Our starting design is a nanobody of 126 residues, and it has no reliably predicted position on its target, ribosomal protein S27AE from Actinomycetes. Every structure and outcome here is computed, with no affinity measurement behind it.

The target reads: MSLLLARTNAEAHLYMELQPCGTCGATEFHPRSSVVMAEGDLASRYHGACPNCGTEREYTFRIPEDIIFPEADRVRFGADEPSELLDPGDWLWVADLYTRHTPADPGGLPDADRARFGRDLATAVAAIEEVLKFVPAGADQVPPEAFFSERGREVYATEPGRFRAARLKAVEYAYRELAEGFLG

The starting nanobody reads: QVQLQESGGGLVQAGGSLRLSCAASGSGGRAIFMGWYRQAPGKEREFVAGIAKKGKALYADSVKGRFTISRDNAKNTVYLQMNSLKPEDTAVYYCAVLVELSDDDDDDDGTWVRYWGQGTQVTVSS

Co-folded model of the target and the binder:
């Protein structure tokens, strides 16, 4: 079985945070990382014991050959290609996770709180952008065959209309505008 | 960003030795892995050896026992000692550095970037 690509360290960590321990179901996981050789090239290896039950957990991902430049004031999980680790439903779920407790208005918040909510919104924007990468050129929605995870299929089945491109773009715009208010 | 300066290639008889070096400069990031790939005419580029920041070394099976990789962190330089060279070791050898770009020493959420050197020719005559 070929290893899946982790386009960034941030993507790898996000993926692992979404995986429950196979023994006890706990999601907390603080792996140690290393670089190993796999499939004729470099791979990132993450391993450690589940903090709840002690079961050894391990993940290995391909490391990209292409350069991914970080951008100031922007969260980025990968380049132009869609994620191999998280499907459109996973990404939308992540966007929801990072926005569920965000205040409508930064007014009156301490600087540290405003910065944190701004980063959370920037993360949600990046997640919506990841959903949009699954929309084929000329298409108006994420195709049903793009969903490959149990979580992603459940998110899709609950409300398929959330995966229309126009709706995703409207949500992205709204989150981007709100993030600018918190960050600046 | 990161600039790589390779040296040490050349022509050598079978059974001989060469030492390659690669100095990395301009790095503001963390070099988590430094190493060497090679490409022979008409073949794809292949991994040869690499060494992590903490000193763990990795080798392709074809060079184990003959090649030794080492790293001088003070000089930000990686070395490849190549002994018992064979004609099949003839290739262009490329230095490669894997960098994690992050604004914070505690931030493990950075981006991986792989930089390549321009390559140095190693030719092993029979």
């Amino acid at each position: 079985m070929s290893l899946l690509l982790a386009r960034t360290n941030a993507e790898a960590h996000l993926y692992m945070e979404l995986q429950p321990c196979g023994t006890c179901g706990a999601t907390e996981f603080h792996p140690r990382s290393s670089v190993v050789m796999a499939e004729g090239d470099l791979a990132s290896r993450y391993h450690g014991a589940c903090p709840n039950c002690g079961t050894e957990r391990e993940y290995t991902f391909r490391i990209p050959e292409d350069i991914i430049f970080p951008e100031a004031d922007r969260v980025r999980f990968g380049a132009d290609e869609p994620s191999e680790l998280l499907d459109p439903g996973d990404w939308l779920w992540v966007a929801d996770l990072y926005t569920r407790h965000t205040p409508a208005d930064p007014g009156g918040l301490p600087d540290a709180d405003r910065a944190r909510f701004g980063r959370d919104l920037a993360t949600a924007v990046a997640a919506i952008e990841e959903v949009l990468k699954f929309v084929p050129a000329g298409a108006d929605q994420v195709p049903p065959e793009a969903f490959f995870s149990e979580r992603g299929r459940e998110v899709y089945a609950t409300e398929p209309g959330r995966f229309r491109a126009a709706r995703l773009k409207a949500v992205e715009y709204a989150y981007r505008e709100l993030a600018e208010g918190f960050l600046g | 960003q990161v600039q790589l300066q390779e040296s040490g290639g050349g022509l050598v008889q079978a059974g001989g030795s060469l030492r390659l070096s690669c100095a990395a400069s301009g790095s503001g990031g963390r070099a988590i892995f430094m190493g060497w790939y090679r490409q022979a005419p008409g073949k794809e580029r292949e991994f040869v050896a690499g060494i992590a920041k903490k000193g763990k070394a990795l080798y392709a099976d074809s060079v184990k026992g003959r090649f030794t990789i080492s790293r001088d962190n003070a000089k930000n330089t990686v070395y490849l000692q190549m002994n018992s060279l064979k004609p099949e070791d003839t290739a262009v050898y490329y230095c490669a550095v894997l960098v994690e770009l992050s604004d914070d020493d505690d931030d493990d959420d950075g981006t991986w970037v792989r930089y390549w050197g321009q390559g140095t020719q190693v030719t092993v005559s029979s």

Numbering is sequential along each chain, with no antibody scheme applied. We compare each variant with the baseline, the best design up to that point.

We begin with V113Y/R114E in the binder's CDR3, where neither original residue has contacts we can trust. The predicted effect is negative. The nanobody still has no settled position, so there is no interface to explain the decline.

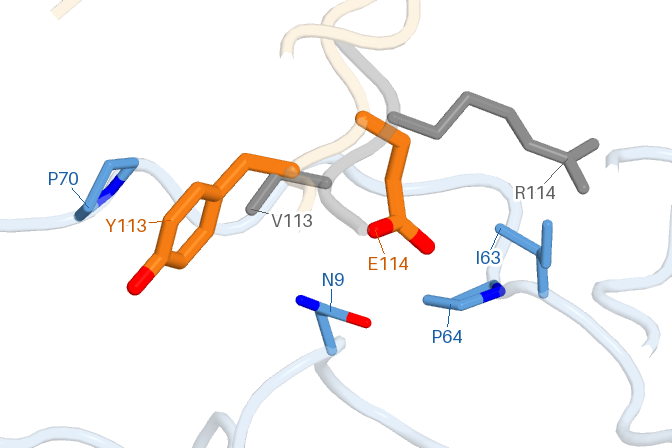
V113Y/R114E near target N9, I63, P64 and P70, with the old binder overlaid on the new pose, old side chains gray, new ones orange and target residues blue. Only one of the repeated predictions is pictured each time, with dashes for its possible hydrogen bonds; only those that persist from model to model count as bonds in the text.

Next comes A52F in CDR2, replacing an alanine with no known partner. Here the predicted effect is strongly positive. The nanobody now docks convincingly, with its F52 against V35 on a target strand. The ring probably supplies a hydrophobic anchor that a methyl group cannot, and this becomes our baseline.

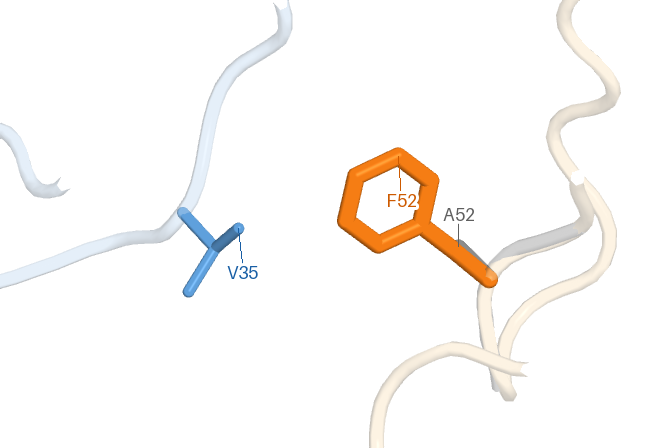
A52F beside target V35, with the old binder overlaid on the new pose.

R114Y/Y115T takes us back to CDR3. The binder's R114 forms a salt bridge with target D41, lies against L42 and hydrogen-bonds to the I63 backbone, while its Y115 rests on target I67 and F69. The pair has a large negative predicted effect, and docking becomes uncertain. Losing the charge, the ring at 115 or both could be responsible.

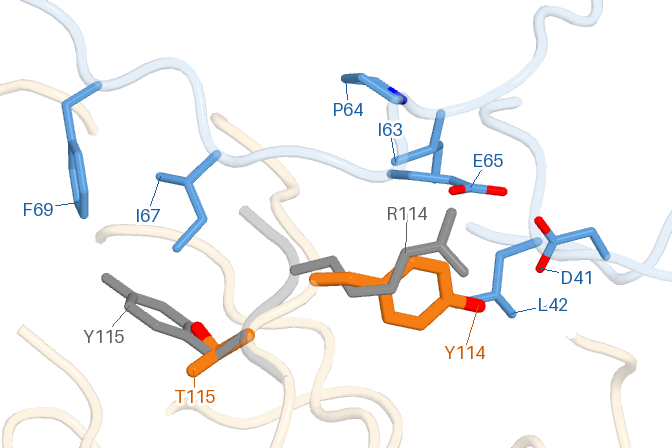
R114Y/Y115T overlaid on the earlier pose, near target D41, L42, I63, I67 and F69.

Now consider F33W/V113Y. The binder's F33, in CDR1, touches target L42, and its V113 touches target I67. The predicted effect is positive, and we keep both. W33 adds target M37, Y113 adds F69, and the binder's F52 also reaches M37, although its D109 loses a hydrogen bond to target H13. Larger rings plausibly cover more hydrophobic surface, but this variant cannot divide the credit.

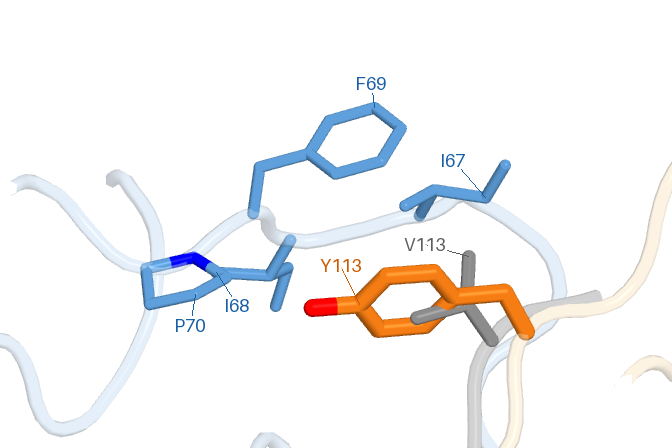
V113Y beside target I67, I68, F69 and P70.

Y115M replaces the CDR3 tyrosine that now leans on target I67. This gives a negative predicted effect. Methionine still meets I67, but the neighboring binder residue Y113 loses target F69. The ring at 115 may help hold its neighbor in place.

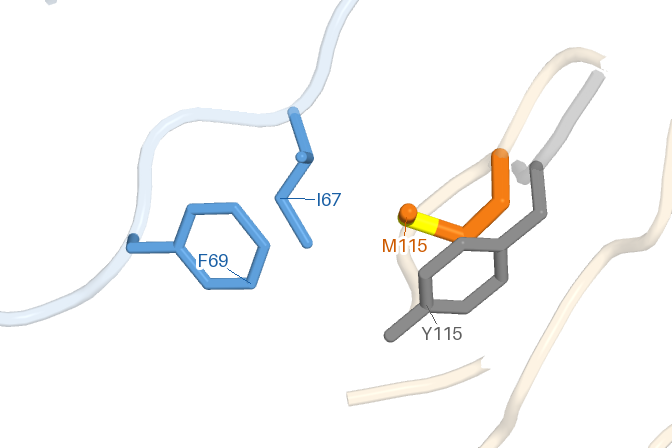
Y115M beside target I67 and F69.

With F52R/T111R, we change the CDR2 ring spanning target V35, V36 and M37, and a CDR3 threonine that only grazes target N9. The predicted effect is sharply negative, leaving no dependable binding position. A charge on that hydrophobic patch is a likely cause, though the second arginine may contribute.

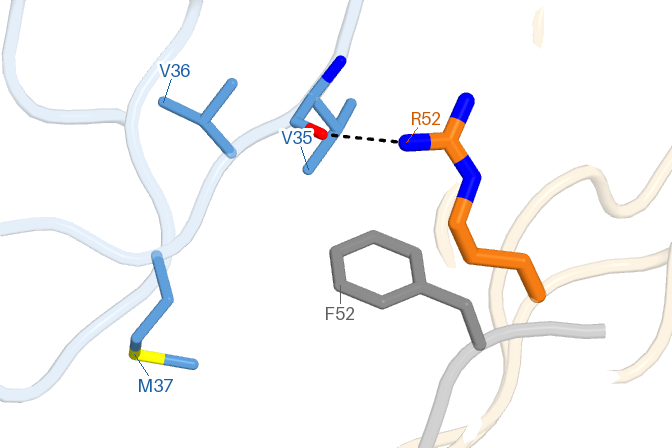
F52R beside target V35, V36 and M37.

G110D/R114K pairs two CDR3 substitutions. The glycine brushes target N9, S33 and Y46, and the arginine engages target D41, L42 and the I63 backbone. Together, their predicted effect is negative. D110 hydrogen-bonds to target N9, H13 and Y46, while K114 keeps L42 but moves its salt bridge to E65. The binder's framework Y37 also shifts its hydrogen bond from target D41 to the G40 backbone. The new bonds may not repay the disruption around D41, or the loss of glycine's flexibility.

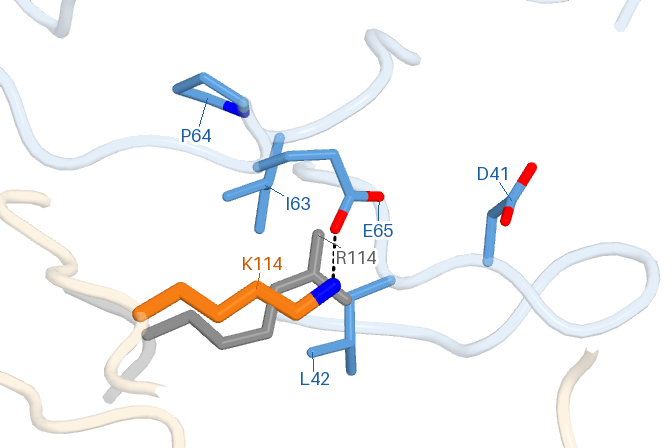
R114K among target D41, L42, I63, P64 and E65.

Our next variant is W112S, at a CDR3 tryptophan lying across target S33, S34, V35 and S44. Its predicted effect is large and negative, and the model can no longer place the binder reliably. Serine is presumably too small to cover this strand surface.

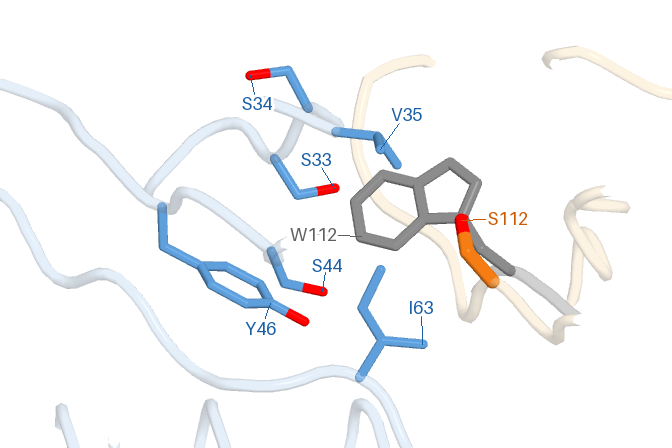
W112S near target S33, S34, V35 and S44.

W112D/R114I changes that same tryptophan along with the arginine paired to target D41. We get a strongly negative predicted effect and no trustworthy arrangement. Removing the ring was enough on its own in the serine variant, so we learn little about isoleucine.

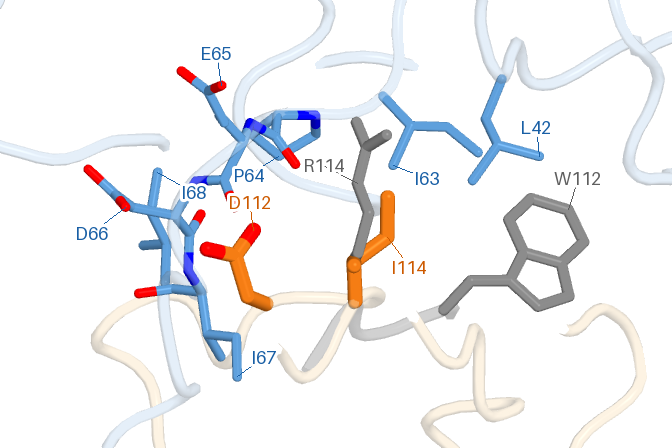
W112D/R114I overlaid on the earlier pose, near target L42 and I63 through I68.

In F52Y/R114N, the ring on target V35 through M37 gains a hydroxyl, and the partner of target D41 becomes a short amide. The predicted effect is heavily negative, with the docking again unresolved. Asparagine cannot form the salt bridge, and the hydroxyl may suit the patch poorly, but we cannot separate these explanations.

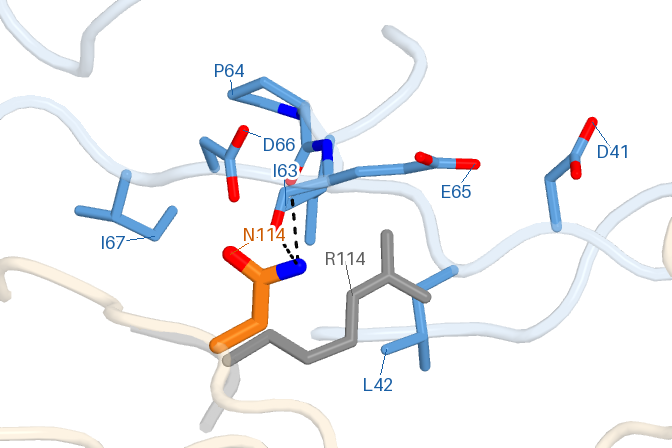
R114N near target D41, L42 and I63 through D66.

Elsewhere in CDR2, L58H replaces a leucine that touches target M37. The predicted effect is positive, so histidine joins the baseline. It touches the same methionine, and the contacts alone do not explain the gain. A flat ring may simply sit well against the sulfur-bearing side chain.

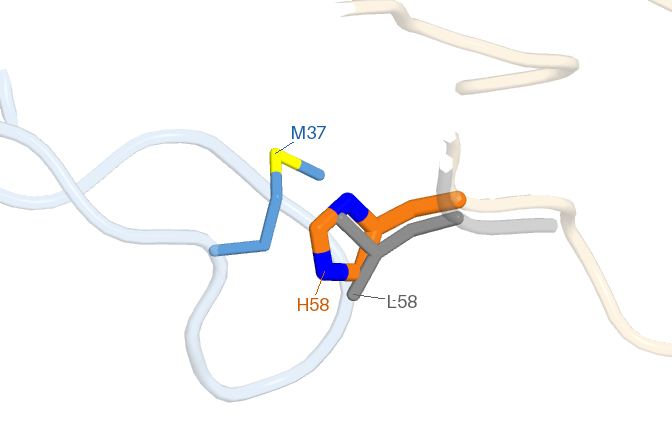
L58H beside target M37.

F52L changes only the phenylalanine covering target V35, V36 and M37. A large negative predicted effect follows, and the binder loses its defined position. Leucine is hydrophobic too, so this site seems to need the phenyl ring's size and shape as well.

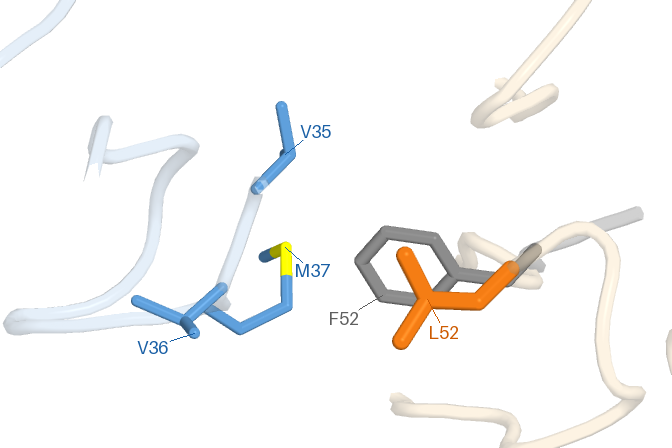
F52L beside target V35, V36 and M37.

Over in CDR1, W33Y replaces the tryptophan resting on target M37 and L42. For this variant, the predicted effect is negative. Tyrosine keeps both partners, and the binder's T111 and Y115 pick up target N9 and F69, respectively. However, packing is lost between binder F52 and target M37, binder Y37 and target D41, and binder W116 and target E65. The larger indole may seat the surrounding interface better.

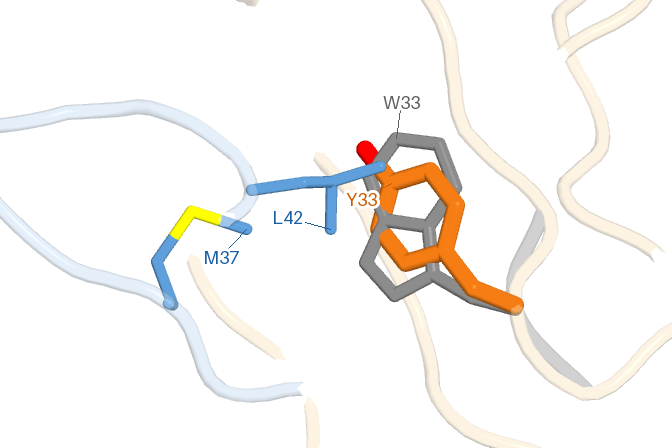
W33Y beside target M37 and L42.

H58Y exchanges the CDR2 histidine on target M37 for tyrosine. The predicted effect is essentially neutral, and we stay with histidine. Tyrosine keeps the contact, and the binder's G110 gains a backbone hydrogen bond to target S33. Either ring appears to serve here.

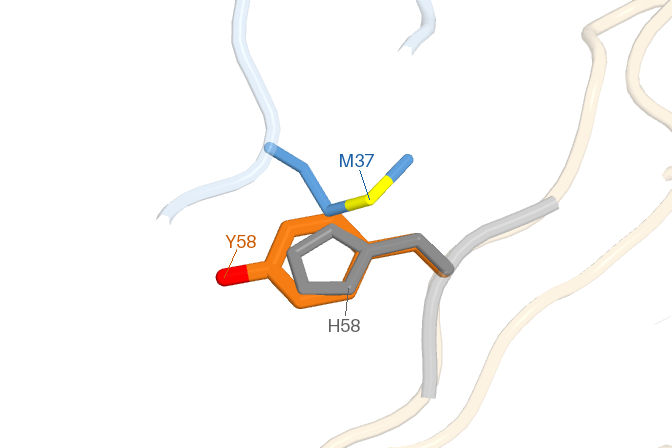
H58Y beside target M37.

W112Y revisits the CDR3 tryptophan on target S33, S34, V35 and S44. The predicted effect is positive, giving us a new baseline. Tyrosine packs against target S33, V35, S44 and I63, and hydrogen-bonds to S33 and the S34 backbone. The binder's G110 gains backbone bonds to target S33 and Y46, and its T111 takes over from its D109 in bonding to target N9. A ring with a hydroxyl probably suits this partly polar surface.

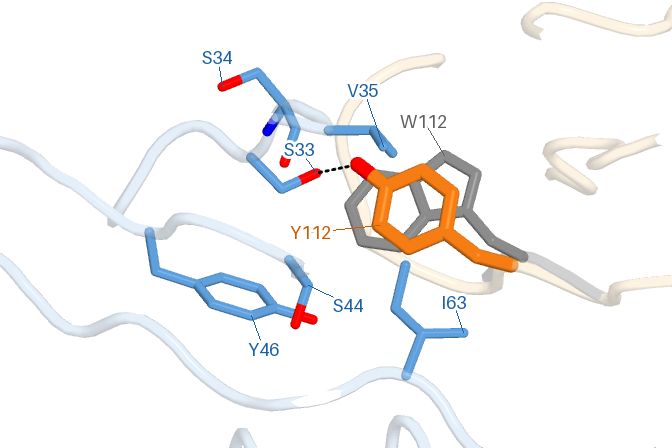
W112Y among target S33, S34, V35, S44, Y46 and I63.

D103Y alters a CDR3 aspartate that has no lasting contact with the target. Its predicted effect is negative. Tyrosine finds no steady partner either, yet the binder's G110 and T111 lose their bonds to target Y46 and N9, and its D109 binds target H13 by side chain instead of backbone. This suggests an indirect change in loop shape.

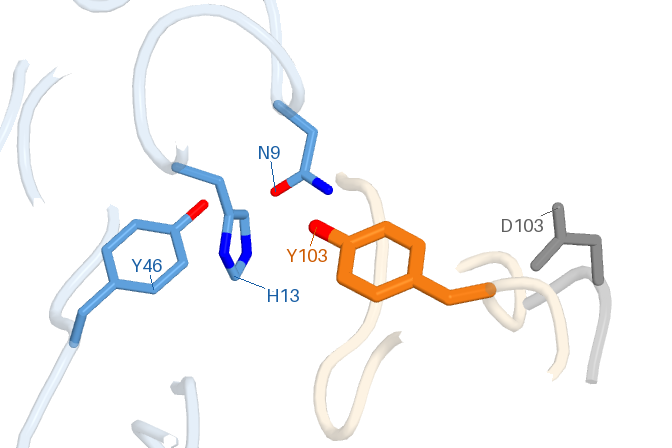
D103Y with target N9, H13 and Y46.

D108N removes the charge from a CDR3 aspartate that forms a salt bridge with target R32 and backbone hydrogen bonds with S33. The predicted effect is about neutral, and the aspartate stays. Asparagine only skims target N9. The contacts do not explain this tolerance, though exposed salt bridges often contribute little.

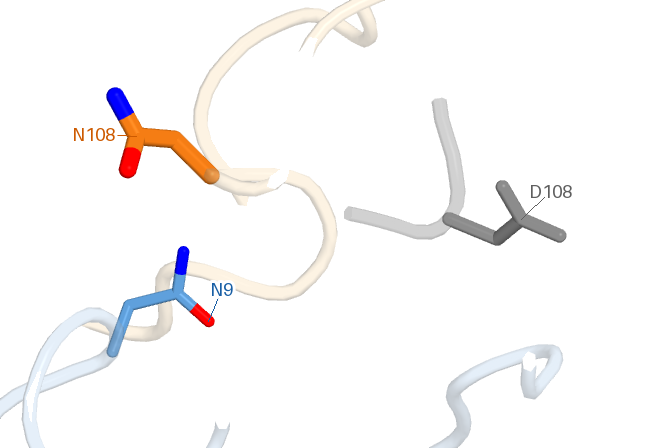
D108N near target N9, with the old binder overlaid on the new pose.

Our best design therefore carries F33W/A52F/L58H/W112Y/V113Y. It has a confidently modelled interface and is predicted to bind far better than the start.

Its sequence is: QVQLQESGGGLVQAGGSLRLSCAASGSGGRAIWMGWYRQAPGKEREFVAGIFKKGKAHYADSVKGRFTISRDNAKNTVYLQMNSLKPEDTAVYYCAVLVELSDDDDDDDGTYYRYWGQGTQVTVSS

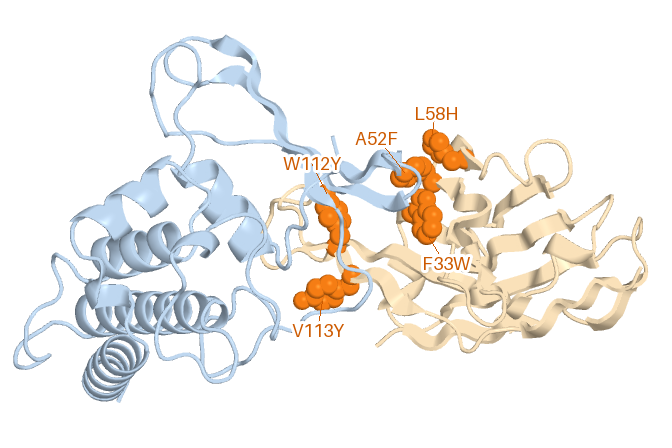
The final complex, with the target pale blue, the binder pale orange and side chains that differ from the start as orange spheres.

So what does this target want? On its hydrophobic surface around V35, M37 and L42, the predictions favor aromatic binder residues: phenylalanine at 52, tryptophan at 33, and histidine or tyrosine at 58. Across the target's S33, V35 and S44, they favor a ring at binder position 112, preferably tyrosine with its hydrogen bonds. The target's I67 and F69 loop suits tyrosines at binder positions 113 and 115, although the substitution at 113 is never tested alone.

The predictions also favor keeping the binder's R114 opposite target D41. Every variant replacing it fares worse, but each carries a second substitution. They argue against small or nonaromatic side chains at binder positions 52 and 112, methionine at 115, and tyrosine at 103, even though that position makes no steady contact. The salt bridge to target R32, by contrast, appears optional.